# Shaping a minibinder against a peptidase S53 activation domain-containing protein

The target, from Subtercola boreus: MMTGALVLLVALSFPQASQAGSTEVGPAASSADVLRLPEIQPTSAPAARMPSDDPAYGTWQNDFLAAADVIRQGYPDDLAEVVVGDDLTTGTVSFAGAAPVEALDQLGRLGGVRVTENIGYTEKSVSETAAQVYSLAKAALGPEAELNTYYDGADGNFHVKYRSSAPPDDAYLQSSISAQLDLPGNKRLEVESDPSDMR

The starting minibinder, 79 residues long: MKKEYIKDFFIDYILSRIDDFGEYIRRFGIYLKVFEEEEGTYLLQFSIKRNIYVYEFDPDNPKDAEEVAEKINKAIRRV

A model of the two together, with the target as the first chain:
């Protein structure tokens, strides 16, 4: 069971945050748990490729990610994956089961979105599991181990890479951690001591 | 701990340290999620192109911010 994964979205937007409200960001854990990076202006080598009059430049992608954020907040038990296509004018939104009708309607109005359904896990479950993998690996290996954990979207698995002066049996560690998880979908945990690349 | 400071600190610091930042955010979308695992201990989830990386940090330790930024730069070279 997740032991205290509290995800916070803090809205610091107004110049008068010096009032008493500045220390009271909603007491309950916010369901808006994703820090969306601010919109950025193009800065590198953009002039030849993305003129200011290109109607698709930055607009569709921002609208797509904003729609995905709304779906993430409203349908956290349904949303699975959000992928921006290489052309920056298409994308994919995936759902664990059937896509909610209102989510389909929002995505259909945007255009350029492929929807896939019934993939068997949610973004929320993967995110929560990734945090649990880190915490369990740290507990098993102790504070002196060099630890890197991540979820790899290409292989669909969770990874623990570590270096320790007294490494345990990797198969035992994998089994012990996996037994404490509810791995979403068909996903697995892979553990590797002394990897050639800690990435 | 000051939650507003955590958001501003890590967003600004991470943005300033990501090589080719404009290209990555434009092409892939990037988002960050912060958990409080236990009092005083925070986890940062950095998501890019369906990958999710988890880093622990202490918001009162500037060295942690440098270490997380270095790890993120290594991670994004894999995408």
């Amino acid at each position: 069971m997740m032991t205290g994964a509290l995800v916070l979205l803090v809205a610091l937007s107004f110049p008068q945050a010096s009032q008493a409200g500045s220390t009271e960001v909603g007491p309950a854990a916010s369901s808006a748990d994703v820090l969306r990076l601010p919109e950025i202006q193009p800065t590198s080598a953009p002039a030849a490729r993305m003129p200011s009059d290109d109607p698709a430049y930055g607009t569709w992608q921002n609208d797509f990610l904003a729609a995905a954020d709304v779906i993430r907040q409203g349908y956290p038990d349904d949303l699975a994956e959000v992928v921006v296509g290489d052309d920056l004018t298409t994308g994919t939104v995936s759902f664990a089961g059937a896509a909610p009708v209102e989510a389909l309607d929002q995505l259909g109005r945007l255009g350029g979105v492929r929807v896939t359904e019934n993939i068997g896990y949610t973004e929320k479950s993967v995110s929560e599991t990734a945090a649990q993998v880190y915490s369990l690996a740290k507990a098993a290996l102790g504070p002196e181990a060099e630890l890197n954990t991540y979820y790899d979207g290409a292989d669909g698995n969770f990874h623990v890479k570590y270096r320790s002066s007294a490494p345990p049996d990797d198969a035992y560690l994998q089994s012990s951690i996996s037994a404490q998880l509810d791995l979403p979908g068909n996903k697995r945990l892979e553990v590797e001591s002394d990897p050639s690349d800690m990435r | 701990m000051k939650k507003e400071y955590i958001k501003d600190f890590f967003i600004d610091y991470i943005l300033s340290r990501i090589d080719d930042f404009g290209e990555y955010i434009r092409r892939f979308g990037i988002y960050l999620k912060v958990f409080e695992e236990e009092e005083g201990t925070y986890l940062l989830q950095f998501s890019i192109k369906r990958n999710i990386y988890v880093y622990e940090f202490d918001p009162d330790n500037p060295k942690d911010a440098e270490e997380v930024a270095e790890k993120i730069n290594k991670a994004i070279r894999r995408v």

In the starting model, the binder's third strand pairs with the target's backbone at Thr149 and Tyr151. Its sheet covers a target helix bearing Ser127, Ala131, Tyr134 and Lys138, while its second helix reaches toward the target's Leu88.

All structures here, and all verdicts on binding, are computed rather than measured. Each design changes binder residues in the parent, the best design so far.

## 1. L32V/S47F

The binder's Leu32 and Ser47, in its first and second strands, make no steady contact with the target. What verdict would you give L32V/S47F?

Favourable: predicted binding goes up, and this becomes the parent. The pose shifts, Val32 forms a backbone hydrogen bond with the target's Leu35, and Phe47 packs against the target's Glu123. The ring plausibly covers surface that serine could not reach, though neither change is tested alone.

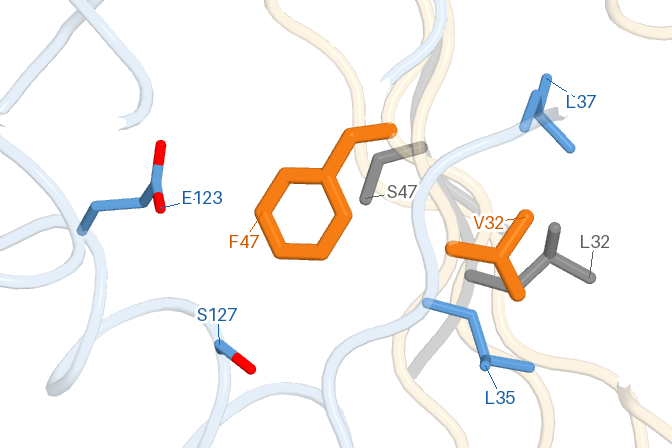
L32V/S47F near the target's Leu35, Glu123 and Ser127, with old side chains gray, new ones orange and target residues blue. These views use one predicted model apiece and draw its polar contacts as dashes; the description keeps to bonds found in a majority of the models.

## 2. R26H/F35L

The binder's Arg26, in helix 2, rests on the target's Met50, and its Phe35, in strand 1, grazes the target's Ser127. Is R26H/F35L a weaker or stronger partner?

Weaker, the prediction says. The binder docks differently, with Leu35 against the target's Ala131 and His26 only brushing its Leu65. Histidine may lack arginine's reach, but the new pose blurs the cause.

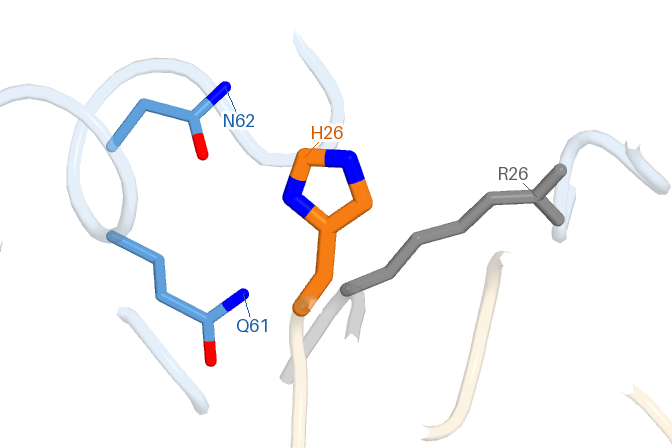
R26H near the target's Gln61 and Asn62, with the old binder overlaid on the new pose.

## 3. L15Y/Y31K/Q45N

The binder's Leu15, in helix 1, touches the target's Leu37. Its Tyr31, in strand 1, lies on the target's Val34 and Arg72, and its Gln45, in strand 2, packs and hydrogen-bonds with the target's Ser127. Should we prioritize L15Y/Y31K/Q45N?

No; predicted binding falls. Tyr15 meets the target's Ala45, and Asn45 keeps the hydrogen bonds but not the packing. Lys31 forms a salt bridge with the target's Glu123, yet sits beside the positive Arg72, where repulsion may offset the gain.

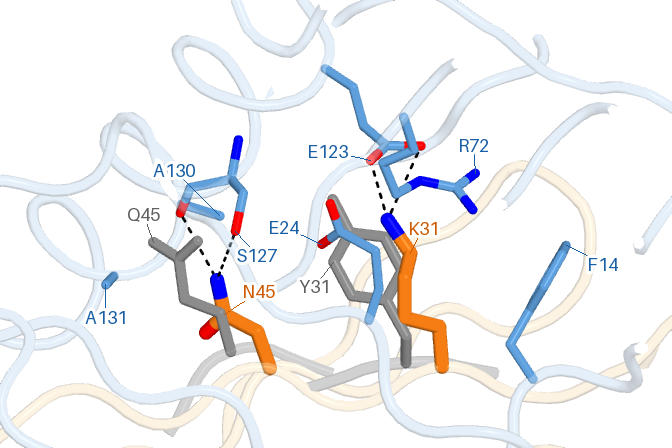
Y31K/Q45N near the target's Arg72, Glu123 and Ser127.

## 4. F28M/E37H

The binder's Phe28, in helix 2, covers the target's Val84 and Leu88, and its Glu37, in strand 1, pairs with the target's Lys138. How does F28M/E37H compare with the parent?

It is predicted to bind about as well, so the parent stays. Methionine, also hydrophobic, covers the same patch. His37 gives up the salt bridge but packs on the target's Tyr134 and hydrogen-bonds to its Ser135, perhaps an even trade.

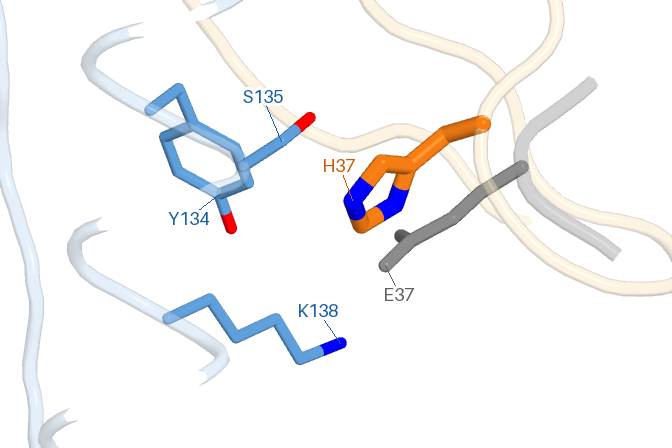
E37H near the target's Tyr134, Ser135 and Lys138.

## 5. L15S/F35P/K74R

The binder's Leu15 touches the target's Leu37, its Phe35 grazes the target's Ser127, and its Lys74, in helix 3, lies against the target's Arg199. Is L15S/F35P/K74R beneficial?

No, it is modelled as detrimental. Ser15 and Pro35 hardly reach the target, and Arg74 puts like charge beside the target's Arg199. Proline also lacks a backbone NH and may disturb the strand.

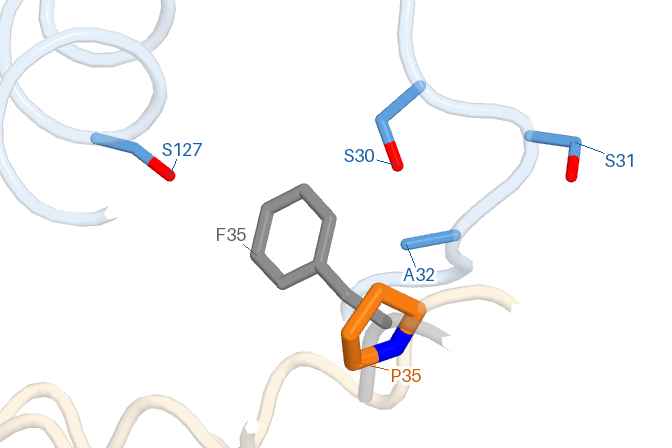
F35P near the target's Ala32 and Ser127.

## 6. I52R/E56D

In strand 3, the binder's Ile52 packs against the target's Val126 and Tyr151, while its Glu56 engages the target's Tyr134 and Lys138. Is I52R/E56D an upgrade?

No, a large predicted downgrade. Asp56 keeps the same partners. Arg52 retains the Tyr151 contacts and gains a salt bridge to the target's Glu123, but leaves Val126. A charged group probably suits this hydrophobic spot poorly, although the shorter acid may contribute.

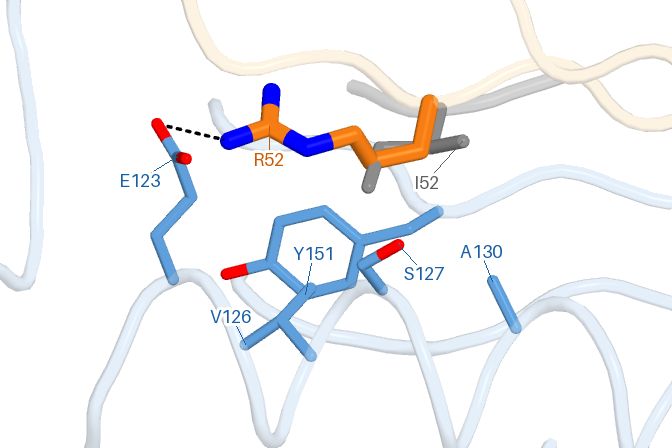
I52R near the target's Glu123, Val126 and Tyr151.

## 7. R27E/F35A

The binder's Arg27, in helix 2, leans on the target's Leu88, and its Phe35 skims the target's Ser127. What is your verdict on R27E/F35A?

Neutral: computed binding is about flat, and the parent stays. Glu27 keeps Leu88 and adds a salt bridge to the target's Arg49 and a hydrogen bond to its Tyr57. Ala35 has no steady contact, and the binder's Glu37 loses its salt bridge. Gains and losses may cancel.

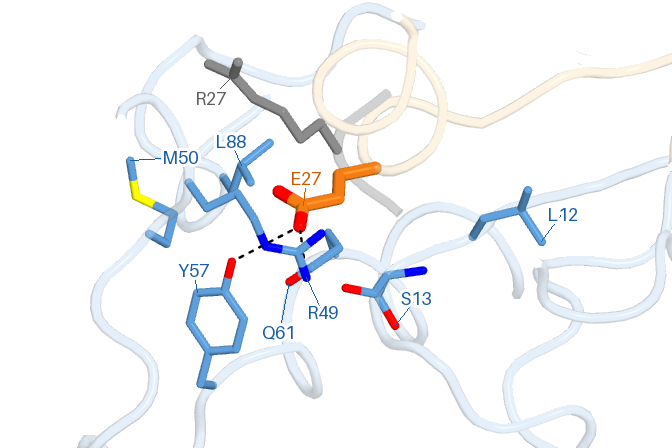
R27E near the target's Arg49, Tyr57 and Leu88, with the old binder overlaid on the new pose.

## 8. K7R/F35Y/V54T

The binder's Lys7, in helix 1, has no steady partner, and its Phe35 skims the target's Ser127. Its Val54, in strand 3, packs on the target's Ala130 and Tyr134 and pairs backbones with Thr149. Is K7R/F35Y/V54T a weaker or stronger partner?

Stronger, by prediction, and it becomes the parent. Tyr35 nestles against the target's Leu37, Glu128 and Ala131, hydrogen-bonding to Ser127 and the Glu128 backbone. Arg7 only brushes the target's Ile40, and Thr54 keeps just Tyr134. A ring anchored by its hydroxyl is the likeliest explanation, though it is not isolated.

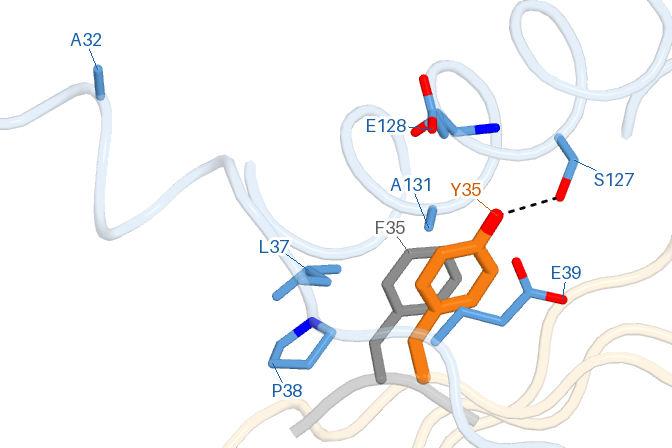
F35Y near the target's Leu37, Ser127, Glu128 and Ala131.

## 9. V32L/K33E

In strand 1, the binder's Val32 now packs on the target's Ala45, and its Lys33 grazes the target's Ser127. Should we prioritize V32L/K33E?

No; predicted binding falls sharply. In a different pose, Leu32 has no steady contact and Glu33 only skims the target. Valine's preference for strands may matter, as may placing an acid near the target's acidic Glu123 and Glu128.

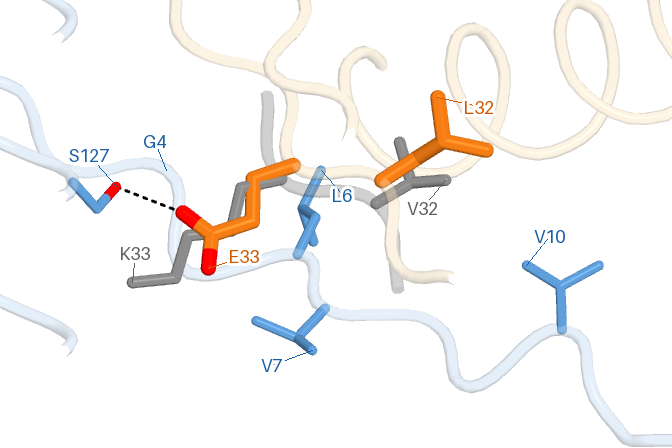
V32L/K33E near the target's Leu6, Val7 and Ser127, with the old binder overlaid on the new pose.

## 10. D8Y/I52W/E56D

The binder's Asp8, in helix 1, hydrogen-bonds to the target's Thr43. Its Ile52 sits on the target's Val126 and Tyr151, and its Glu56 holds the target's Tyr134 and Lys138. How does D8Y/I52W/E56D compare with the parent?

It is expected to bind more weakly. Tyr8 loses Thr43, while Asp56 keeps its partners. Trp52 trades Val126 for the target's Glu123 and Ser127, and the binder's Tyr35 and Gln45 lose hydrogen bonds to the Ser127 side chain. The bulky ring may unsettle the sheet.

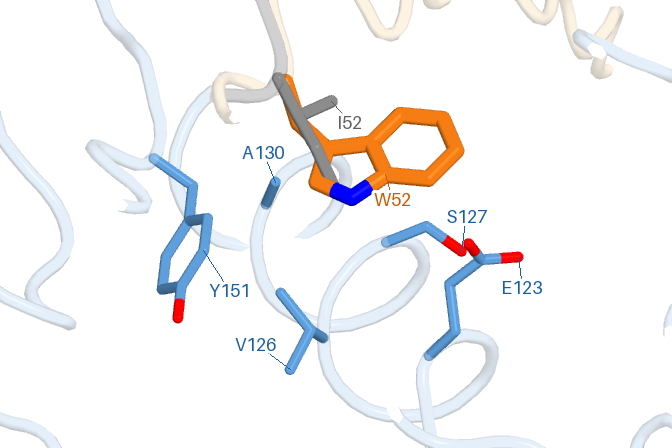
I52W near the target's Glu123, Val126, Ser127 and Tyr151.

## 11. I11K/Y31I/N51K

The binder's Ile11, in helix 1, has no steady target contact. Its Tyr31 lies on the target's Arg72, and its Asn51, in strand 3, hydrogen-bonds to the target's Gly153 backbone. Is I11K/Y31I/N51K beneficial?

No, it is strongly detrimental in the model. Lys11 finds no partner, Ile31 still touches Arg72, and Lys51 swaps Gly153 for a salt bridge with the target's Asp152. The binder's Ile52 slips off the target's Val126, but these contacts do not fully explain so large a drop.

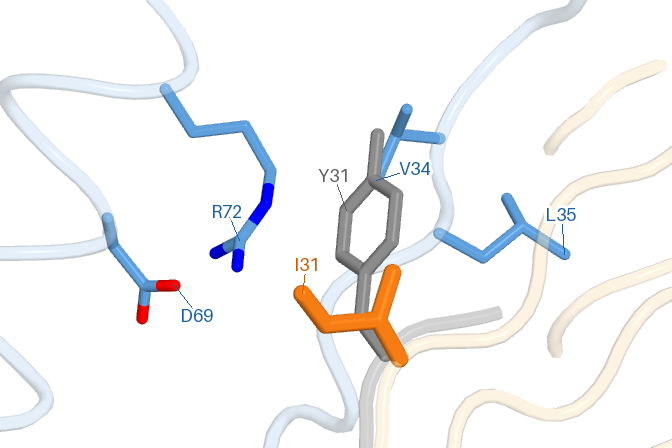
Y31I near the target's Asp69 and Arg72, with the old binder overlaid on the new pose.

## 12. D8H/Y31F/R50L

The binder's Asp8 bonds to the target's Thr43, and its Tyr31 lies on the target's Arg72. Its loop residue Arg50 pairs with the target's Glu81, packs on Val83 and hydrogen-bonds to Gly153. Is D8H/Y31F/R50L an upgrade?

No, a predicted downgrade. His8 loses Thr43, while Phe31 keeps Arg72 and adds the target's Pro38. Leu50 touches Glu81 and Val83 without the salt bridge or the Gly153 bonds. The lost polar contacts are a plausible cause.

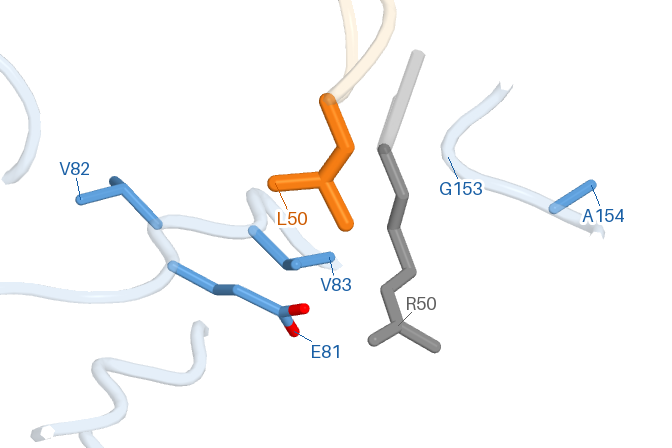
R50L near the target's Glu81, Val83 and Gly153.

## 13. I11V/R27I/Y31D

The binder's Ile11 has no steady partner, while its Arg27 and Tyr31 rest on the target's Leu88 and Arg72, respectively. What verdict does I11V/R27I/Y31D deserve?

Unfavourable: modelled binding goes down. The binder docks differently, and neither Val11 nor Ile27 holds the target. Asp31 forms a salt bridge with Arg72 but also approaches the target's Asp69. This patch of mixed charge may be awkward for acids and bases alike.

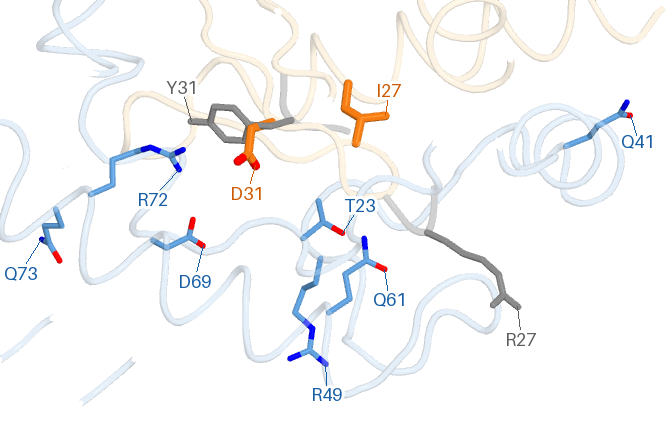
R27I/Y31D near the target's Arg49, Asp69 and Arg72.

## 14. K33N/T54N

The binder's Lys33 grazes the target's Ser127, and its Thr54 packs on the target's Tyr134. Is K33N/T54N a weaker or stronger partner?

Weaker, according to the model. Yet Asn33 hydrogen-bonds to Ser127, and Asn54 keeps Tyr134 while bonding to the target's Ala130 and Thr149. Those gains do not explain the result. Asparagine may suit these strands poorly, and the binder's Tyr35 and Gln45 both lose some packing.

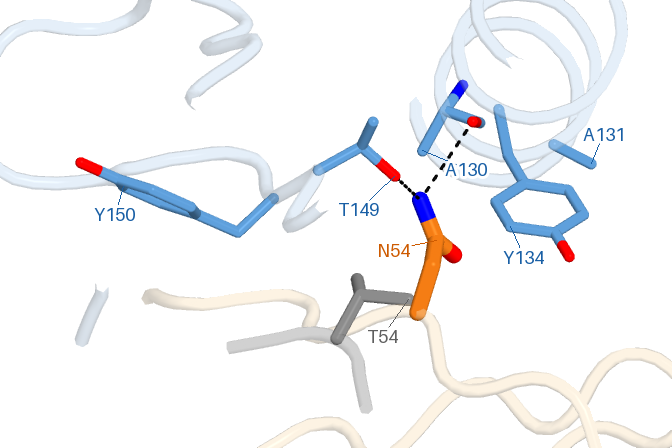
T54N near the target's Ala130, Tyr134 and Thr149.

## 15. E37R/Y42K

The binder's Glu37 pairs with the target's Lys138, and its Tyr42, in strand 2, covers the target's Ile40. Should we prioritize E37R/Y42K?

No; expected binding falls. Arg37 exchanges the salt bridge for a hydrogen bond to the target's Ser135, and Lys42 makes no steady contact. Design 4 tolerated losing that bridge, so the added positive charge or the lost ring may matter more.

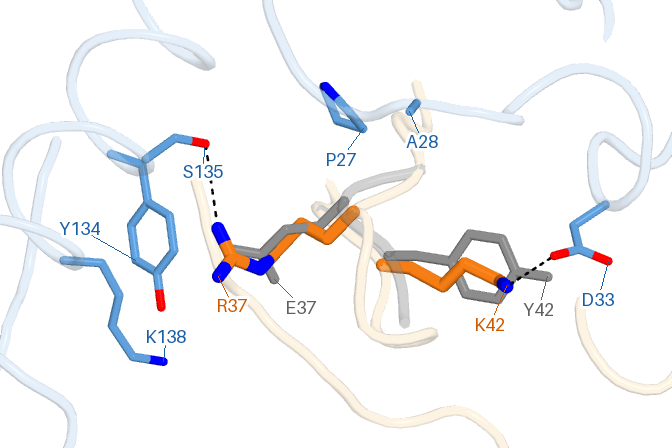
E37R/Y42K near the target's Ser135 and Lys138, with the old binder overlaid on the new pose.

## 16. Y31I/K33E

The binder's Tyr31 lies on the target's Arg72, and its Lys33 skims the target's Ser127. How does Y31I/K33E compare with the parent?

It is predicted to bind more weakly. Ile31 scarcely reaches Arg72, and Glu33 sits near the target's Glu123, where repulsion is plausible. The drop is smaller than in design 9, which shared K33E, hinting that V32L contributed there.

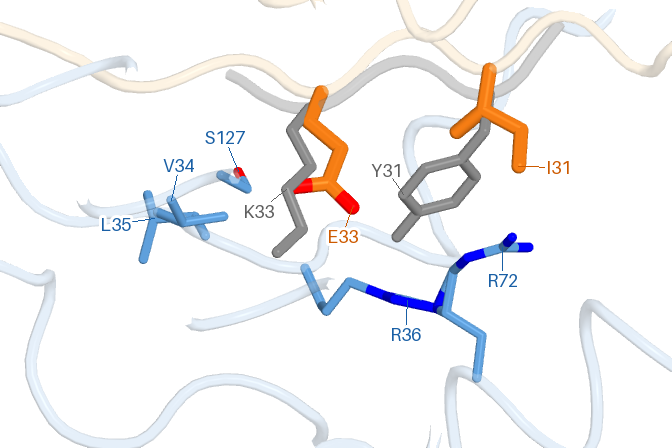
Y31I/K33E near the target's Arg72 and Ser127, with the old binder overlaid on the new pose.

## What this target wants

Design 8 is the best overall. It carries K7R/L32V/F35Y/S47F/V54T, has a confidently modelled interface and is predicted to bind better than the start.

Its sequence: MKKEYIRDFFIDYILSRIDDFGEYIRRFGIYVKVYEEEEGTYLLQFFIKRNIYTYEFDPDNPKDAEEVAEKINKAIRRV

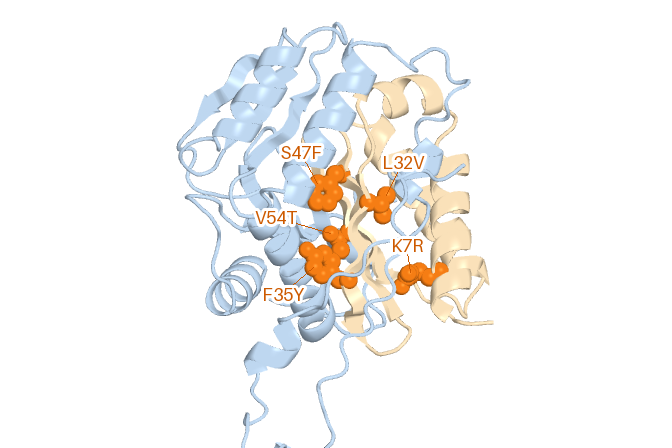
The final complex, with the target pale blue, the binder pale orange and side chains changed from the start as orange spheres.

Because changes always came in groups, each preference is an inference. The predictions favor a binder sheet anchored on the target's helix: Tyr35 and Gln45 hydrogen-bonding to the target's Ser127, Phe47 covering its Glu123, and a compact hydrophobic Ile52 against its Val126 and Tyr151. The binder's Leu43, Thr54 and Glu56 gather around the target's Tyr134, with Glu56 also pairing with Lys138.

At the edges, they favor keeping the binder's Arg50 and Asn51 by the target's Glu81 and Gly153, Asp8 by its Thr43, Tyr31 on its Arg72, Val32 on its Ala45 and Tyr42 on its Ile40. Binder position 28 appears to accept phenylalanine or methionine, and positions 27 and 37 allow some variation.

The predictions disfavor binder designs with charge at 31, charge or bulk at 52, an acid at 33, proline at 35 or arginine at 37. They also give little reason to add a salt bridge or hydrogen bond at the expense of existing packing.